# Mutating a minibinder against a bacterial DUF4258 protein

The surface this binder comes to cover, on a bacterial DUF4258 domain-containing protein, is made of several strands, the start of a helix and neighbouring loops. It mixes hydrophobic side chains with charged and polar ones. All structures and binding effects described here come from computation, and none has been measured.

The target sequence is: MAKIGWIEKIRHGFEADSVLYTRHAKIEMETEEFGRIFDNEVYEAVCKGEVIEEYPDDRPYPSVLILGMTTIARPLHIVCAYNADEDMAIVITVYQPDPELWIDFKRRKRS

The starting binder, a helical design of 72 residues, is: QKSKRELKYERLRDLMLKFFGPVFASALANRLFEALDSEDPESEIYYLFYDFLPPDEFEEFAKEFRKFLESQ

Predicted structure:
């Protein structure tokens, strides 16, 4: 179960326009197989999304995998960390989950 | 069986794992590996990582990366 504090802090960062995208995230958004992903879509997905995996041992900050739907029902996976010292969300990567790899966009297929 | 290029990638990933967790390292290792071919690799790591590490950890990461470059 995801900790409510993490997702709420990440959402606060987005609402305050305190978000940092890694270069990797921007490259993945531009080259996404299912179509370019825009910053507003990431915002939409984070604001309404749910944490489906946690990475508490990730560094420099713990991170989570968020599943969210854009306003046009586009599913996005967003790996995001939170820098509490700067009150900043950090988008590590973004992609549209491949239905060949994910069940209901939430559970990894076993084979 | 590993090529010289594959060994270099693994060493670079191992360097990243000293400072980053597996998720950050996995997401960014290819970008850092590509930066080795840039005109100024040290400047590229600044753009890639400046805002992700506390300043003292960034300084240590940059020092270790410089040592990696010198060993190539």
């Amino acid at each position: 179960m995801a900790k409510i504090g993490w997702i709420e802090k990440i959402r606060h960062g987005f609402e305050a326009d305190s978000v940092l995208y890694t270069r990797h995230a921007k490259i993945e958004m531009e080259t996404e197989e299912f179509g370019r992903i825009f910053d507003n879509e990431v915002y939409e997905a984070v604001c309404k999304g749910e944490v489906i995996e946690e990475y508490p041992d990730d560094r420099p900050y713990p991170s989570v995998l968020i599943l969210g739907m854009t306003t046009i029902a586009r599913p996005l996976h967003i790996v995001c960390a939170y820098n509490a010292d700067e009150d900043m969300a950090i988008v590590i990567t973004v992609y549209q989950p491949d239905p060949e790899l994910w069940i209901d966009f939430k559970r990894r297929k076993r084979s | 069986q590993k090529s010289k290029r594959e060994l270099k990638y693994e060493r670079l990933r191992d360097l990243m794992l000293k400072f980053f967790g597996p998720v950050f390292a996995s997401a960014l290792a290819n970008r850092l590996f590509e930066a080795l071919d840039s005109e100024d690799p040290e400047s590229e790591i600044y753009y890639l990582f400046y805002d992700f590490l506390p300043p003292d950890e960034f300084e240590e990461f940059a020092k270790e990366f410089r040592k990696f470059l010198e060993s190539q």

Each candidate is made from the best design so far, called the current lead, and compared with it. The starting design cannot be placed reliably on the target, so its residues have no dependable contacts to describe.

## 1. F20T

This mutation replaces binder Phe20, an aromatic residue in the first helix, with a small, polar threonine. The predicted binding call is essentially no change, and the starting design remains the current lead. The candidate's position on the target is still uncertain, so the ring's role stays open.

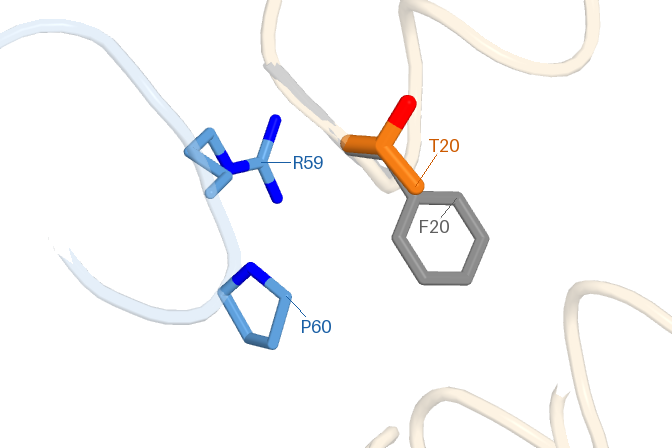
F20T near target Arg59 and Pro60, with the old side chain gray, the new one orange and target residues blue, as in all the close-ups. Dashes in these pictures mark polar contacts in a single prediction; the text goes by what most predictions agree on, which may be fewer bonds.

## 2. L48I

Binder Leu48, in the third helix, becomes its isomer isoleucine. In the modelled complex this is an affinity-reducing change, and it is dropped. No reliable interface emerges to explain it, though isoleucine branches closer to the backbone and may fit this helix less comfortably.

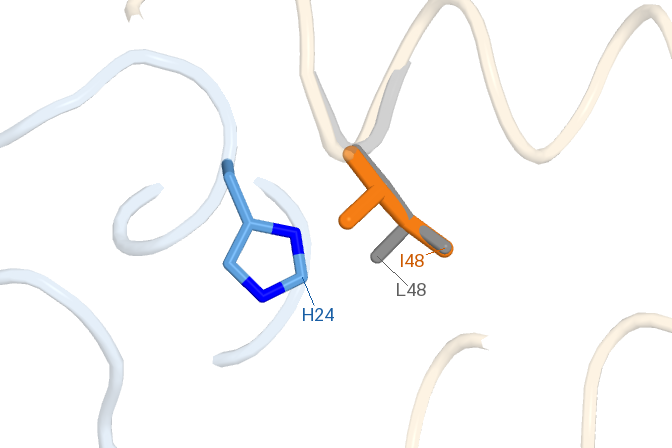
L48I near target His24, with the old binder laid onto the new pose.

## 3. F20S

Binder Phe20 now becomes serine, which is smaller than threonine. The predicted outcome is a loss of affinity, so the current lead stays. Placement remains uncertain. One possibility is that this position needs a little nonpolar bulk, which threonine's methyl group supplies and serine lacks.

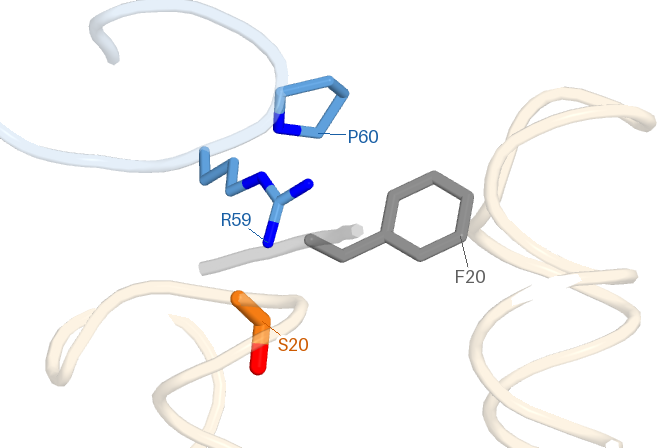
F20S beside target Arg59 and Pro60.

## 4. G21N

Binder Gly21, in the loop joining the first two helices, becomes asparagine. The computed binding call is a loss, and the mutation is set aside. There are no trustworthy contacts to inspect, but glycine permits backbone angles that other residues resist, and this turn may rely on them.

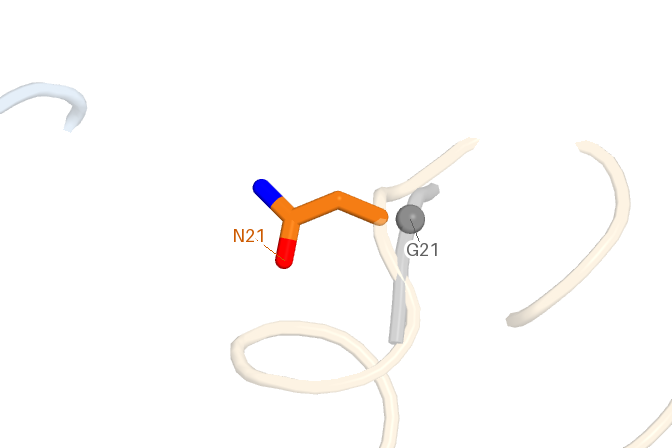
G21N, with the old binder laid onto the new pose and no target residue close enough to draw.

## 5. F52K

Binder Phe52, in the loop after the third helix, trades its ring for a positively charged lysine. The variant is predicted to reduce affinity and is not kept. Its docking is unresolved, so we can only suspect that the ring provides useful packing, within the binder or against the target.

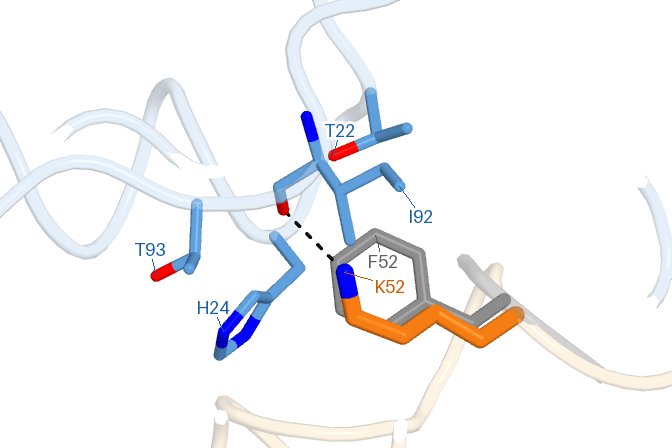
F52K among target Thr22, His24, Ile92 and Thr93, with the old binder laid onto the new pose.

## 6. F20V and P54N

Binder Phe20 becomes the smaller, hydrophobic valine, while loop residue Pro54 becomes the more flexible asparagine. The expected outcome is a loss of affinity, and neither mutation goes forward. With both introduced together and no dependable placement, the loss cannot be assigned to either.

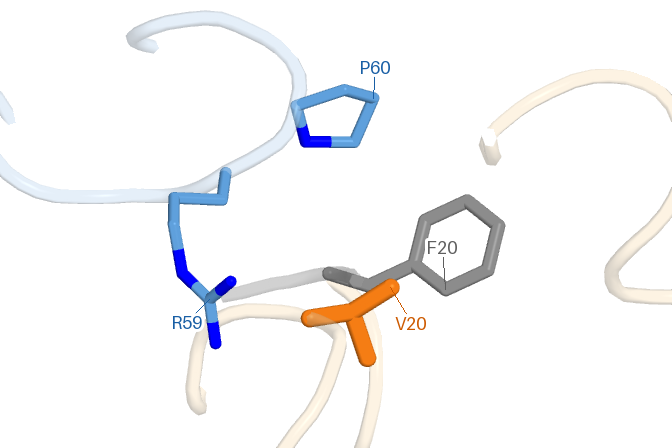
F20V near target Arg59 and Pro60.

## 7. V23S

Binder Val23, near the start of the second helix, becomes a smaller, polar serine. The predicted call is a loss, leaving the current lead unchanged. The candidate has no well-defined interface, so contacts offer no explanation.

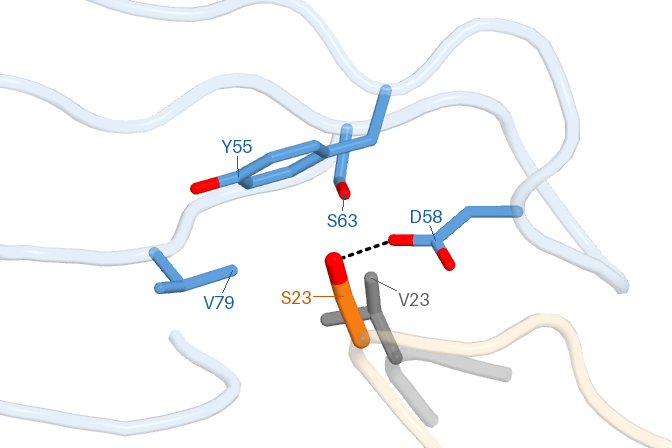
V23S with target Tyr55, Asp58, Ser63 and Val79.

## 8. G21R

Binder Gly21 receives arginine's long, positively charged side chain. This is modelled as an affinity-reducing change and is discarded. The complex is again uncertain, but a turn that prefers glycine would account for both this result and the asparagine one.

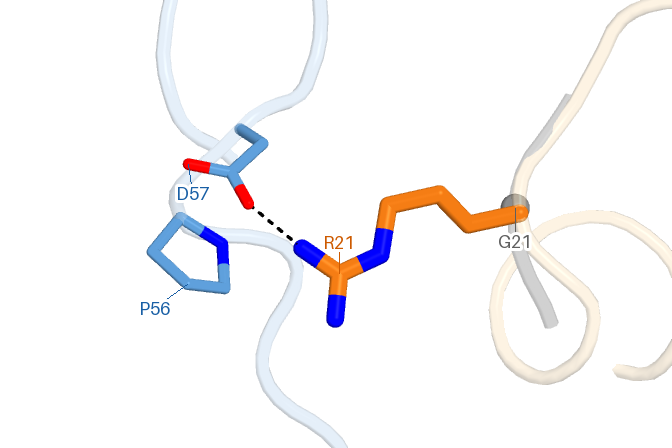
G21R near target Pro56 and Asp57, with the old binder laid onto the new pose.

## 9. A27Y and F52Y

Tyrosine replaces both binder Ala27, in the second helix, and loop residue Phe52. The predicted outcome is weaker binding, so the pair is left behind. The first mutation adds considerable bulk and the second only a hydroxyl, but without a reliable complex or separate variants their effects cannot be disentangled.

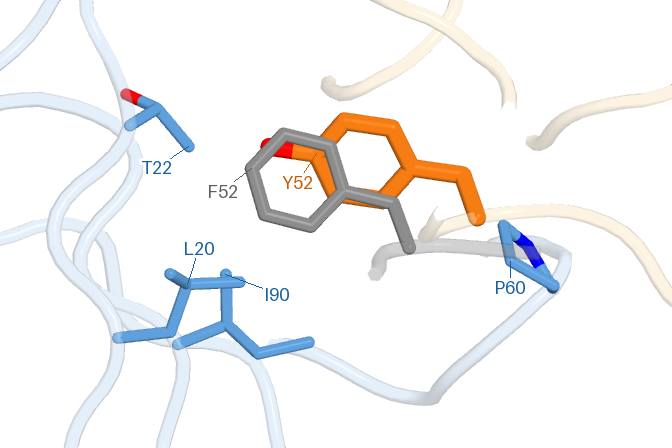
F52Y with target Leu20, Thr22, Pro60 and Ile90.

## 10. G21E

Binder Gly21 becomes negatively charged glutamate. The computed call is a loss, and the starting design remains the current lead. Placement is still unresolved. Neutral, positive and negative replacements have all fared worse here, which suggests that losing glycine matters more than the charge introduced.

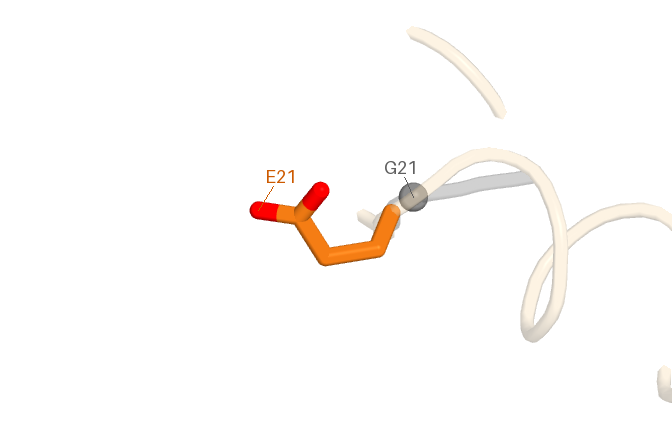
G21E, with the old binder laid onto the new pose and no target residue within drawing range.

## 11. R31H

Binder Arg31, in the second helix, becomes the shorter, ring-bearing histidine. The variant is predicted to be roughly affinity-neutral and is not adopted. It does take up a definite position, with binder His31 resting against target His24 and Ile27. A describable contact does not necessarily make a better design.

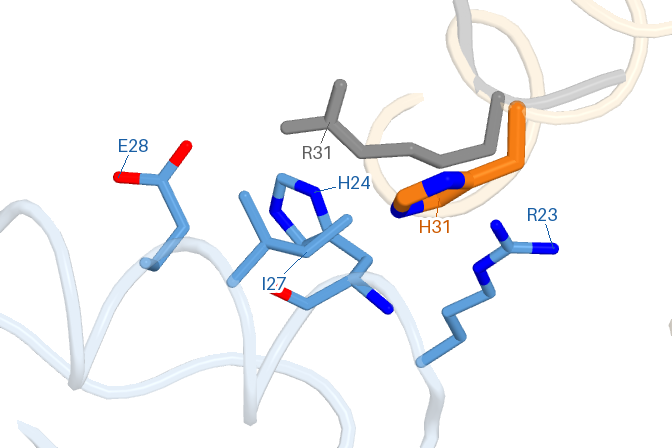
R31H facing target Arg23, His24, Ile27 and Glu28.

## 12. F24M

Binder Phe24, in the second helix and so far without dependable contacts, becomes methionine. The predicted outcome is a gain of affinity, and this candidate becomes the current lead.

The binder now has a well-defined position. Its Met24 lies against target Asp58, Arg59 and Pro60 in a loop and Ile92 on a strand, while its backbone hydrogen-bonds to Asp58. Methionine is hydrophobic but flexible, so it may settle between loop and strand more readily than phenylalanine does in this design.

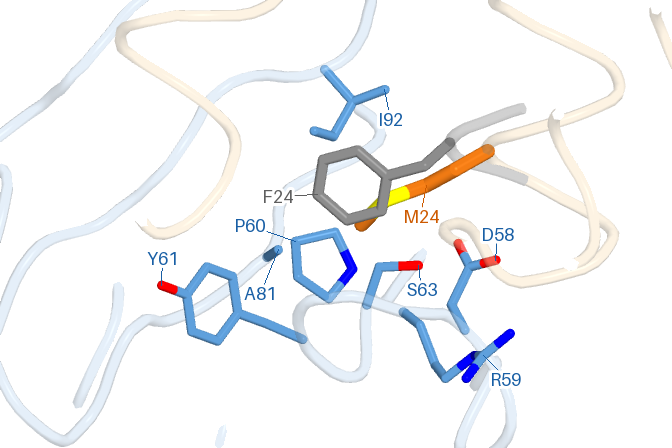
F24M among target Asp58, Arg59, Pro60, Tyr61, Ser63, Ala81 and Ile92.

## 13. G21L and V23W

Binder Gly21 becomes leucine and Val23 becomes tryptophan. In the current lead, Gly21 forms a backbone-to-backbone hydrogen bond with target Arg59. Val23 touches target Tyr55, and its backbone bonds to target Asp58.

The predicted binding call is a large loss, and both mutations are rejected. The binder can no longer be placed reliably. Leucine may distort the turn, or tryptophan may crowd a spot where the binder's backbone must come close to the target. Either or both could be responsible.

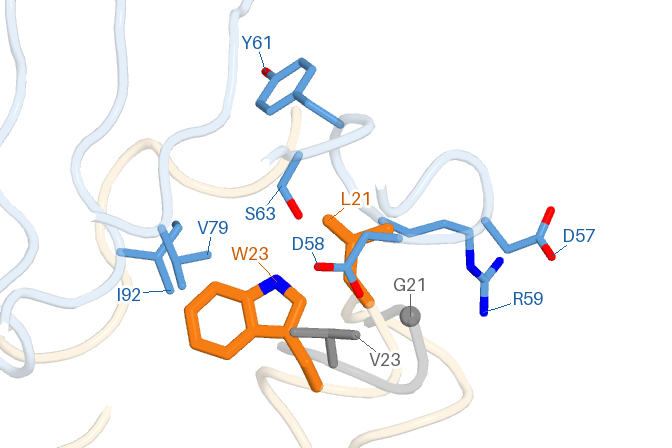
V23W and G21L near target Asp57, Asp58, Arg59, Tyr61, Ser63, Val79 and Ile92, with the variant laid onto the earlier design's pose.

## 14. F20L

Binder Phe20, which rests against target Pro60 in the current lead, becomes leucine. In the modelled complex this change is about affinity-neutral, so phenylalanine stays.

Leu20 gives up the Pro60 contact and hydrogen-bonds to target Arg59 through its backbone, while binder Phe52 loses touch with target Ile92. These shifts may roughly cancel. Together with the threonine result, this suggests that position 20 does not require an aromatic ring.

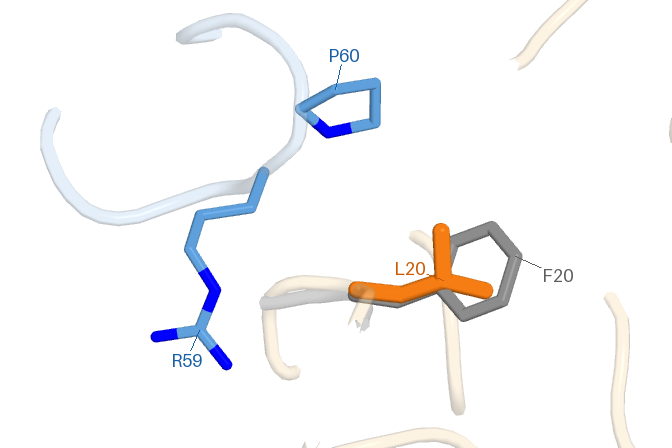
F20L next to target Arg59 and Pro60.

## 15. V23G

Binder Val23, which touches target Tyr55 and bonds to target Asp58 through its backbone, becomes glycine. The predicted outcome is a large gain of affinity, making this the current lead, with Met24 retained.

Gly23 keeps the Asp58 bond, and its neighbours rearrange. Binder Pro22 now meets target Tyr55, Ala27 reaches target Val79, and Phe20 bonds backbone to backbone with target Arg59. Binder Leu17 and Gly21 lose their backbone bonds to Arg59, and Met24 no longer leans on Asp58.

Removing the side chain probably lets the helix seat more snugly. Smaller is not automatically better, since serine fared worse than valine, albeit in the starting design. The site may favor having no side chain at all.

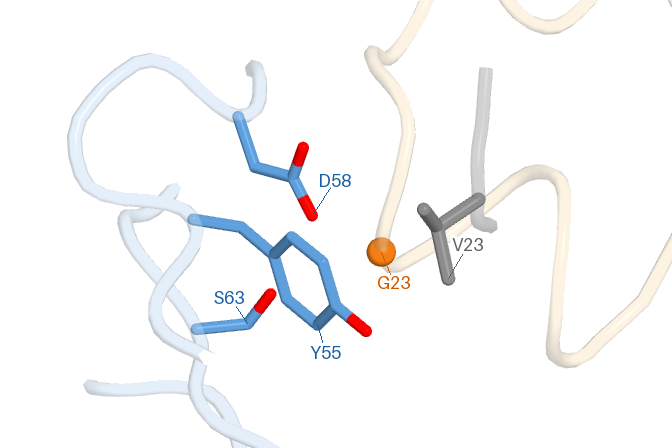
V23G beside target Tyr55, Asp58 and Ser63.

## 16. M24Y and E60K

Binder Met24 becomes tyrosine, and Glu60, in the fourth helix, becomes lysine. In the current lead, Met24 contacts target Ile92 and bonds to target Asp58 through its backbone, while Glu60 forms a salt bridge with target Arg59. The computed binding call is a gain, and both mutations enter the current lead.

Tyr24 keeps methionine's interactions, spreads across target Asp58, Arg59, Pro60 and Tyr61, and hydrogen-bonds to the backbone of Tyr61. Lys60 has no persistent target partner, so its salt bridge is gone. Binder Tyr47 also leaves target Arg23, and binder Glu57 leaves target Pro60.

Tyrosine plausibly helps by combining broad packing with a hydroxyl that the original phenylalanine lacked. However, neither mutation is tested alone, so the credit cannot be divided.

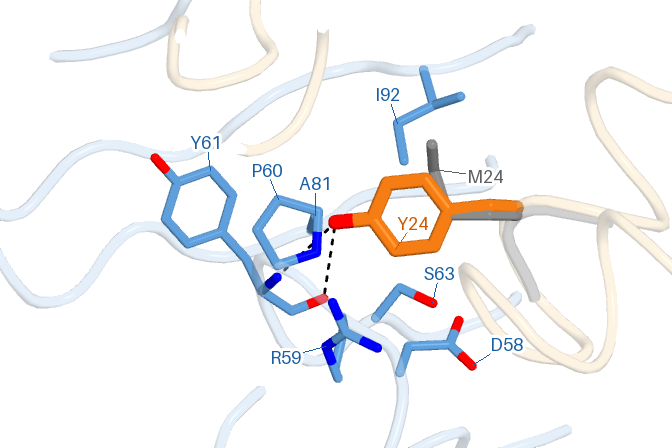
M24Y among target Asp58, Arg59, Pro60, Tyr61, Ser63, Ala81 and Ile92.

## The final design and what the target favors

The best design overall carries V23G, F24Y and E60K relative to the start. It is predicted to bind far better, with a confidently modelled interface.

Its sequence is: QKSKRELKYERLRDLMLKFFGPGYASALANRLFEALDSEDPESEIYYLFYDFLPPDEFEKFAKEFRKFLESQ

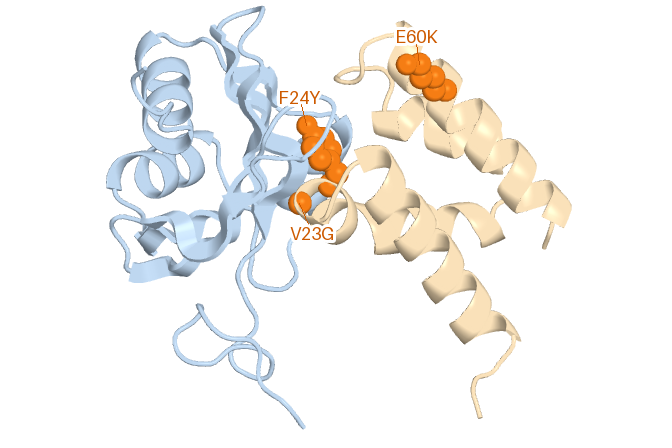
The whole final complex, with the target pale blue, the binder pale orange and the side chains that differ from the start as orange spheres.

The predictions favor a binder that brings its backbone close to the target's Asp58 and Arg59. The backbones of binder Phe19 and Phe20 bond to Arg59, and those of Gly23 and Tyr24 bond to Asp58. Glycine is preferred at position 23. Position 24 suits a sizeable side chain that reaches from the target loop to Ile92, such as methionine or, alongside Lys60, tyrosine.

Supporting contacts surround this centre, though their side-chain preferences are less well tested. Binder Pro22 meets target Tyr55, and the small Ala27 sits against Val79 and Thr93. Binder Leu28, Arg31 and Leu48 gather around target His24, with Leu28 also reaching Ile92. In the binder's later loop, Asp51 touches target Thr22 and bonds to the backbone of Arg23, Phe52 covers Thr22 and Ile90, and Leu53 and Pro54 lie against Pro60. Acidic binder Glu57 supplies a salt bridge to target Arg59.

The predictions argue against replacing binder Gly21, and against serine at 20 or 23, isoleucine at 48 and lysine at 52. These warnings come mostly from designs with uncertain placement, and bulk at 23 or 27 is suspect only from paired mutations. What the models favor most is a close-fitting start to the second helix, with its backbone free to hydrogen-bond and largely hydrophobic side chains around it.